Nanobody variants against a LAGLIDADG endonuclease

The starting design is a nanobody with no reliably modelled position on its target, a LAGLIDADG DNA endonuclease family protein from Actinomycetes. All structures and binding effects here are computed, and none is measured.

Target sequence: MIATATRDDVIWLAGLLEGEGAFDLQRGRYPRVRVAMTDRDVIGRAATLFGVSVRLSLKPAPHKAMWHAECQGPKAEAVMRSILPHMGARRSARIAEILGHAPKTDKAPPSISRPPGLPLA

Starting nanobody: EVQLVESGGRLVRTGGSLRLSCAASGDLSNIVSVGWFRQAPGKEREVVAEITTVIGFTWHADFVKGRFTISRDNAKNTVYLQMNSLKPEDTAVYYCAAGDVLSADGEYGHWGQGTQVTVSS

Computed backbone of the complex, before any changes:
Amino acid sequence: MIATATRDDVIWLAGLLEGEGAFDLQRGRYPRVRVAMTDRDVIGRAATLFGVSVRLSLKPAPHKAMWHAECQGPKAEAVMRSILPHMGARRSARIAEILGHAPKTDKAPPSISRPPGLPLA
Amino acid sequence: EVQLVESGGRLVRTGGSLRLSCAASGDLSNIVSVGWFRQAPGKEREVVAEITTVIGFTWHADFVKGRFTISRDNAKNTVYLQMNSLKPEDTAVYYCAAGDVLSADGEYGHWGQGTQVTVSS
């Protein structure tokens, strides 16, 4: 079944991102949330809550491959607002700073504009 | 296996309204987003709108903003496209597609067969 995020999902995500997340402004402008771990299942759950696909980053030996979940722009803003009440002081302050700088536009990056059968950019 | 079935496409007059449905079935556990796309004869397929399944973030292309609205009913595993103020240039085959958390680089890997919308003068 298509799932709807529960309060438990939001709290779980907040805990993960408190420890492992990175929050910044892409190109100094667009909110961005990133998390990367070798644990595919953890990153898969985060990506599902972000509404994005996971990405695998290969590393030169002896490093293990890293799984990534990343969202940006209005998606990242929505994630940040959802988790904000559950974050510690340092991350809450960072998120508030990011949200205060973000442009008040609903334009999303065109990550979903690729038609079927076209190569990925 | 994920299956998507569009319905609701028909002939309508300019200024009319129409609601498309995308019913999803099969193993939906990895589905993280659903988008509506359209393709008119002789043109490239283009994204119309997207919704993330878990958090419910929505995005609409500029050319339909204020006229079309994507929504969902997770209990029915169904995503909708409400189309108002229809114009002849909205004439196209409309497709729903689903993004899988495991797809490479956010590719939509699951597609419906399409439903024809025709807007007459």

Residues are numbered sequentially along each chain, not by an antibody scheme. Mutations are always in the binder, and each round is built on and compared with the incumbent, the best design so far.

Round 1 tries T53W+F57Q in CDR2, and predicted binding is weaker. One position gains a large aromatic ring while the other trades its ring for a polar amide. Neither design settles on the target, so contacts cannot explain the loss.

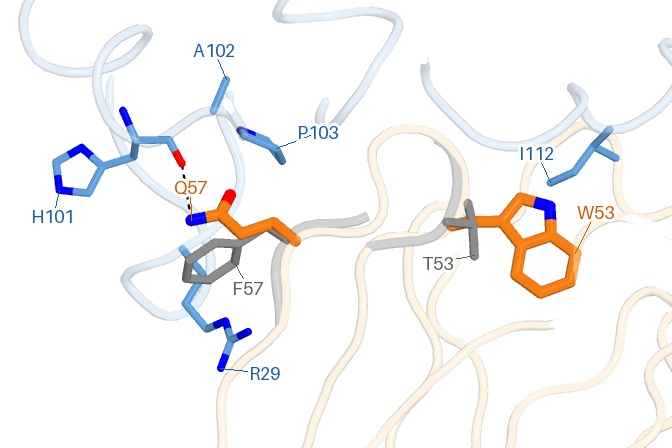
T53W+F57Q near target Arg29, His101 and Ile112, with the old binder laid onto the new pose, old side chains gray, new ones orange and target residues blue. In every panel, a dashed line is a polar contact in that particular model; the text follows the consensus of the predictions, so the two can differ.

Round 2, E50R+V54L, is predicted to weaken binding. The pair reverses a charge and lengthens a hydrophobic side chain in CDR2. Placement stays uncertain, and the two effects cannot be separated.

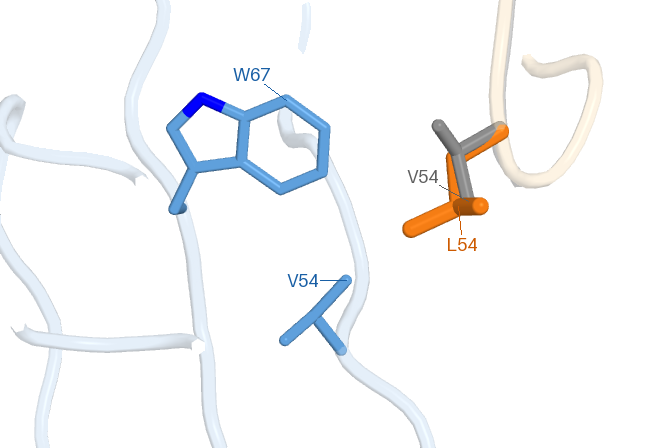
V54L near target Val54 and Trp67, with the old binder laid onto the new pose.

In round 3, V32L+V54F gives weaker predicted binding. Both mutations add hydrophobic bulk, in CDR1 and CDR2 respectively, without producing a dependable interface.

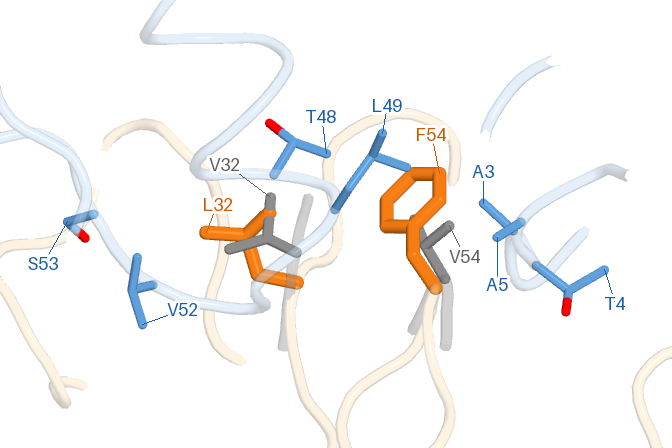
V32L+V54F beside target Ala5, Thr48, Leu49 and Val52.

Round 4 combines V32S+W59R, and predicted binding weakens. A small hydroxyl side chain in CDR1 and a positive charge in CDR2 replace hydrophobic groups, with no trustworthy pose to show which matters.

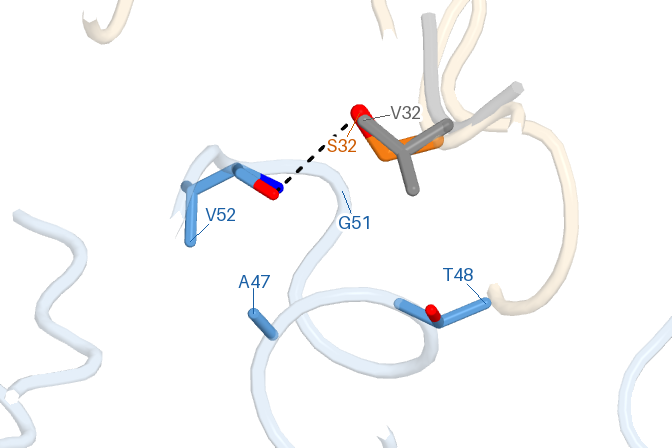
V32S beside target Ala47, Thr48, Gly51 and Val52.

With E50V+D105M in round 5, predicted binding is weaker. Acidic residues in CDR2 and CDR3 both become hydrophobic, and the binder's position remains unresolved.

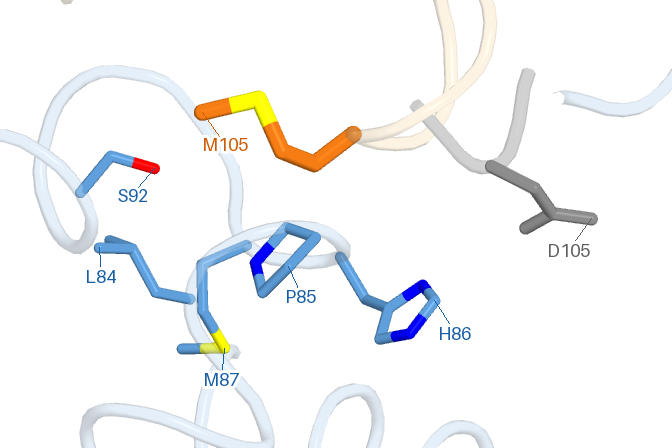
D105M near target Leu84, Pro85, His86 and Met87, with the old binder laid onto the new pose.

Round 6, E107D, leaves predicted binding about the same. The CDR3 side chain keeps its charge and shortens by one carbon. The pose is still uncertain, and the mutation is not kept.

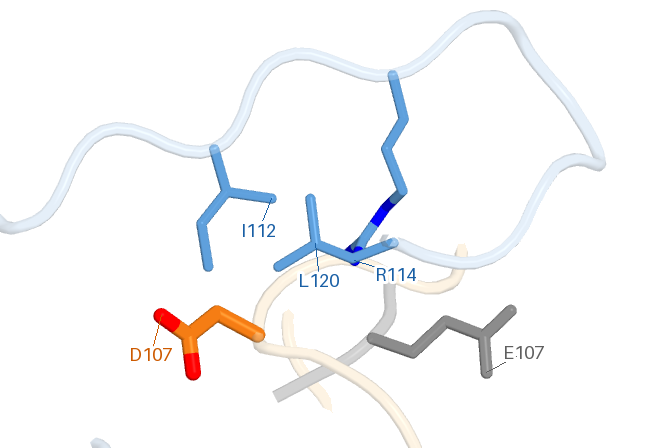
E107D near target Ile112, Arg114 and Leu120.

Round 7 tests V101R, which is predicted to weaken binding. A compact hydrophobic residue in CDR3 becomes long and charged, though neither model offers reliable contacts to interpret.

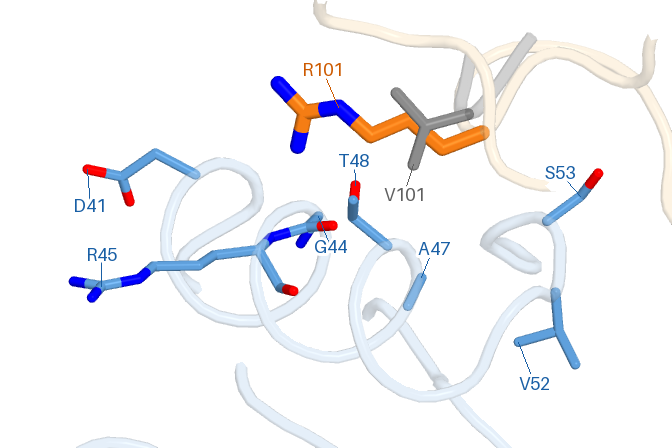
V101R among target Asp41, Gly44, Ala47 and Thr48.

In round 8, L28I+V54P makes predicted binding weaker. Isoleucine shifts a side-chain branch in CDR1, while proline constrains CDR2 and removes a backbone NH. No clear pose emerges, and the starting design remains the incumbent.

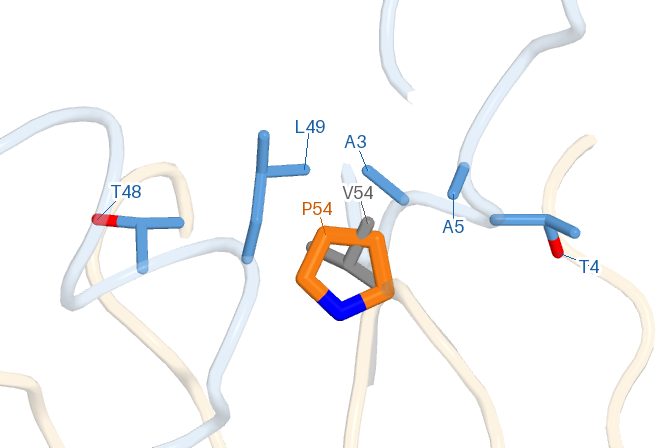
V54P beside target Ala3, Thr4, Ala5 and Leu49.

Round 9 tests V54A, and predicted binding is much stronger. The binder now takes a definite position, with its Ala54 resting against Leu49 in a target helix and forming a backbone-to-backbone hydrogen bond with target Ala5. A methyl group probably lets the two backbones approach where valine is too bulky. That fits the losses with leucine, phenylalanine and proline here, although each comes with a second mutation. The V54A design becomes the incumbent.

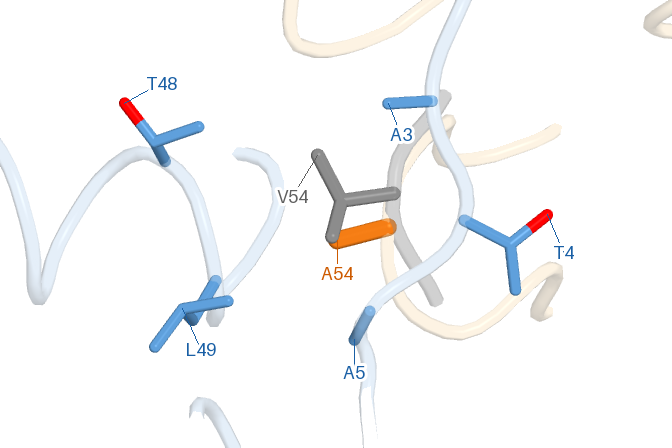
V54A beside target Ala3, Thr4, Ala5 and Leu49.

Round 10, T52W+W59V, is predicted to weaken binding greatly. In the incumbent's CDR2, Thr52 lies against target Gly51 and Lys75, while Trp59 touches target Pro110 and hydrogen-bonds to the backbone of target Ala108. The variant loses its defined pose. Tryptophan may crowd the first site, and valine cannot supply the indole hydrogen bond at the second, so either could be responsible.

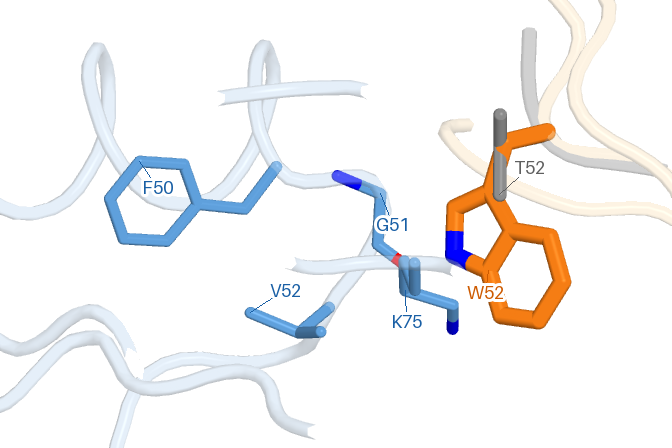
T52W near target Phe50, Gly51, Val52 and Lys75, with the variant laid onto the earlier pose.

In round 11, V101G+G106D gives much weaker predicted binding. Beforehand, binder Val101 covers target Gly44 and Ala47 and pairs its backbone with target Val54, and the backbone of binder Gly106 hydrogen-bonds to target Ser113. Afterward the binder cannot be placed reliably. Glycine removes packing and may loosen CDR3, while aspartate adds charge near the interface, but their shares of the loss are unknown.

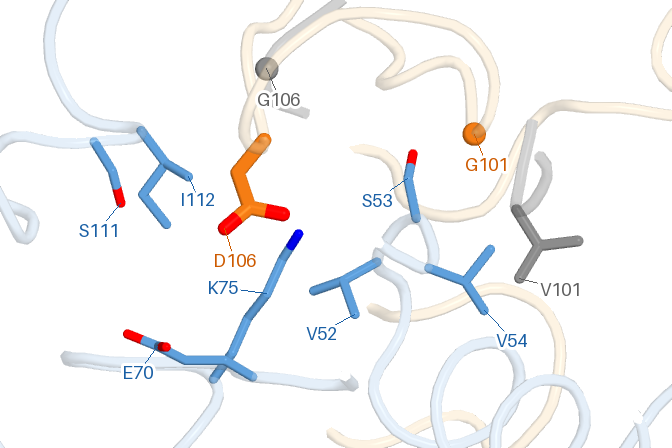
V101G+G106D near target Ser53, Val54, Glu70, Lys75 and Ile112.

Round 12 tries L102F+G106N, and predicted binding is stronger. Binder Leu102 only grazes target Arg40, whereas Phe102 lies against target Arg40, Gly44 and Val54. At position 106, the backbone hydrogen bond to target Ser113 gives way to one from asparagine to the backbone of target Ser53. Binder Ser103 also gains a hydrogen bond to that serine. The broad ring and new polar contacts plausibly seat CDR3 more firmly, though neither mutation is tested alone. Both join V54A in the incumbent.

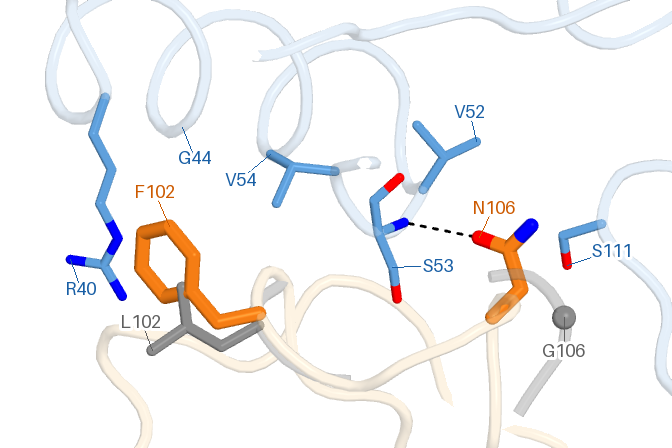
L102F+G106N beside target Arg40, Gly44, Ser53 and Val54.

With F57V in round 13, predicted binding is far weaker. The ring of binder Phe57 spans Pro74, Lys75 and Ala78 on a target helix, and with valine there is no dependable pose. Reduced coverage of the helix may contribute in this sequence background.

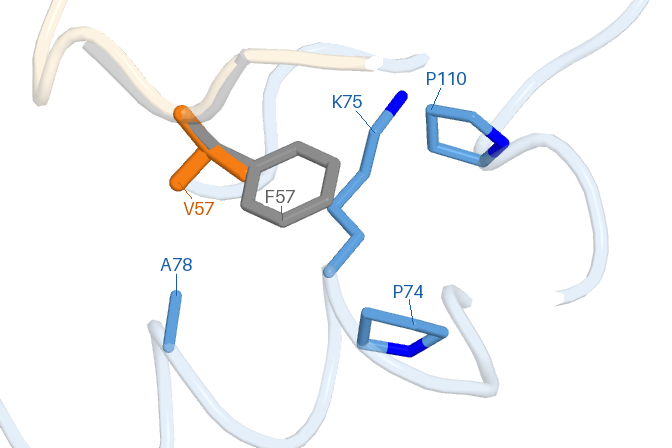
F57V near target Pro74, Lys75, Ala78 and Pro110, with the variant laid onto the earlier pose.

Round 14, V101H, is predicted to weaken binding sharply. Histidine keeps the contact with target Gly44 and the backbone pairing with target Val54, and adds a hydrogen bond to target Thr48. However, it gives up packing against target Ala47, and binder Ser103 and the backbone of binder Asp100 lose their hydrogen bonds to target Ser53. A larger polar side chain seems to fit this shallow patch poorly and disturb its neighbours, consistent with the earlier arginine result.

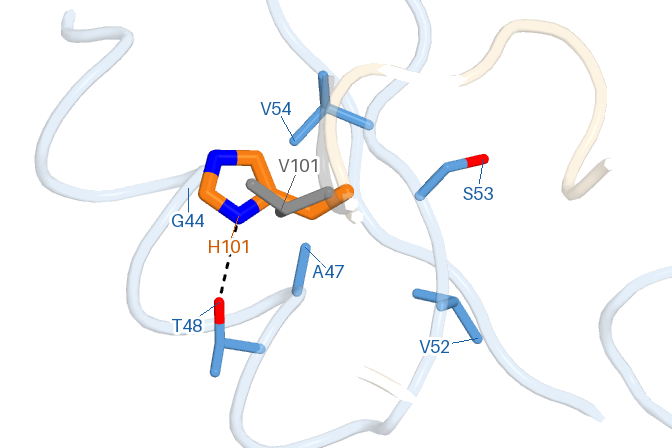
V101H among target Gly44, Ala47, Thr48, Ser53 and Val54.

Round 15 combines F57V+A104L, which is predicted to strengthen binding. Binder Val57 still touches target Pro74 and Lys75 but no longer reaches Ala78, and CDR3 position 104 makes no steady target contact as either alanine or leucine. Since F57V alone is far weaker in prediction on the same incumbent, Leu104 makes the difference when valine is present. The contacts do not explain why, although an effect on loop shape is possible. Both mutations are carried forward.

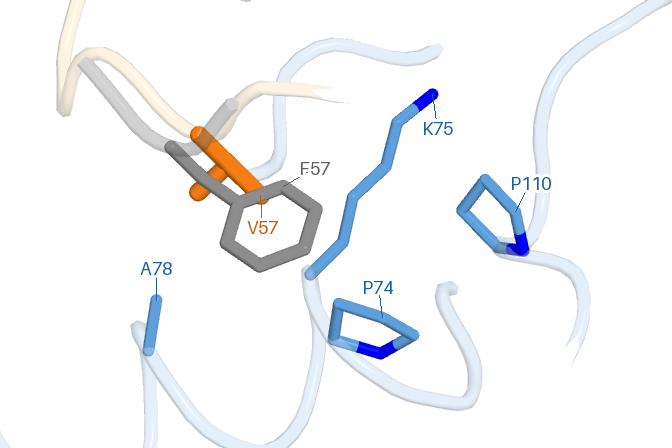
F57V beside target Pro74, Lys75, Ala78 and Pro110.

In round 16, T52M makes predicted binding much weaker. Binder Thr52 fits against target Gly51 and Lys75, and with methionine the pose becomes uncertain. Together with the tryptophan variant, this suggests a site with room only for a short side chain. The incumbent stands.

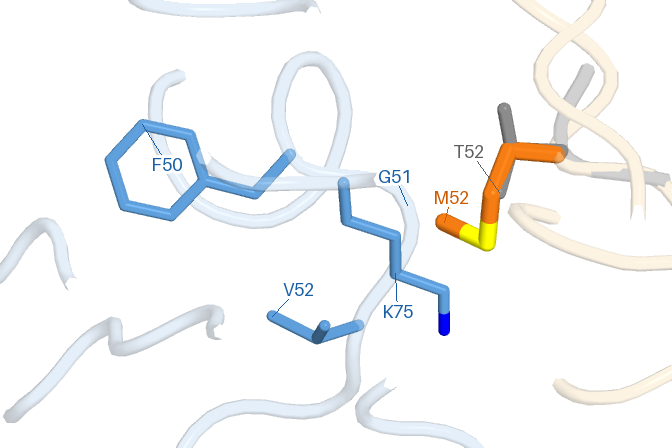
T52M near target Phe50, Gly51, Val52 and Lys75, with the variant laid onto the earlier pose.

The best design overall is that of round 15, carrying V54A+F57V+L102F+A104L+G106N. Its predicted binding is much stronger than that of the start, and its interface is modelled with confidence.

Final nanobody: EVQLVESGGRLVRTGGSLRLSCAASGDLSNIVSVGWFRQAPGKEREVVAEITTAIGVTWHADFVKGRFTISRDNAKNTVYLQMNSLKPEDTAVYYCAAGDVFSLDNEYGHWGQGTQVTVSS

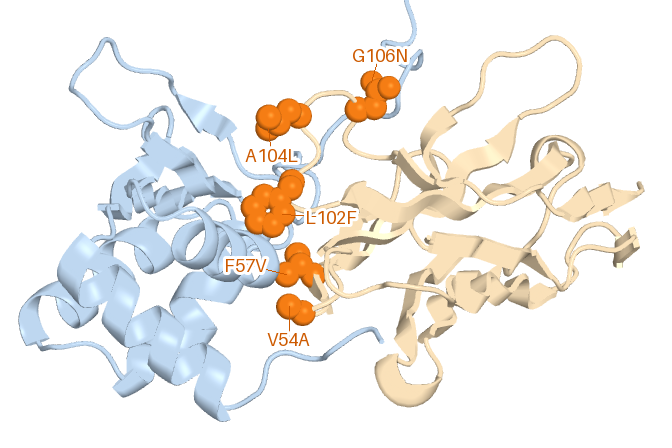
The whole final complex, with the target pale blue, the binder pale orange and side chains that differ from the start as orange spheres.

Against this target, the predictions favor compact side chains where the two backbones come close. In CDR2, that means alanine at 54, which pairs with the backbone of target Ala5 and touches Leu49, and threonine at 52 against target Gly51 and Lys75. In CDR3, it means valine at 101, covering target Gly44 and Ala47 while pairing with target Val54. Next door there is room for an aromatic ring: Phe102 is favored together with Asn106, although the asparagine's hydrogen bond is not among the final contacts. Val57 is favored only in company with Leu104.

Other contacts surround this core, mostly without individual tests. Binder Leu28, Thr53, Asn74 and Asn77 gather around target Ile2, binder Val32 covers target Thr48, Gly51 and Val52, and binder Glu50 forms a salt bridge with target Lys75. Binder Ile55, Trp59, Phe37 and Arg45 rest against target Val79, Pro110, Pro115 and Leu118, respectively.

The predictions argue against added bulk at binder positions 52 and 54, large polar or charged residues at 101, and shrinking Phe57 to valine on its own. They favor preserving the close fit of CDR3 along target Ser53 and Val54 over adding a hydrogen bond that disturbs it.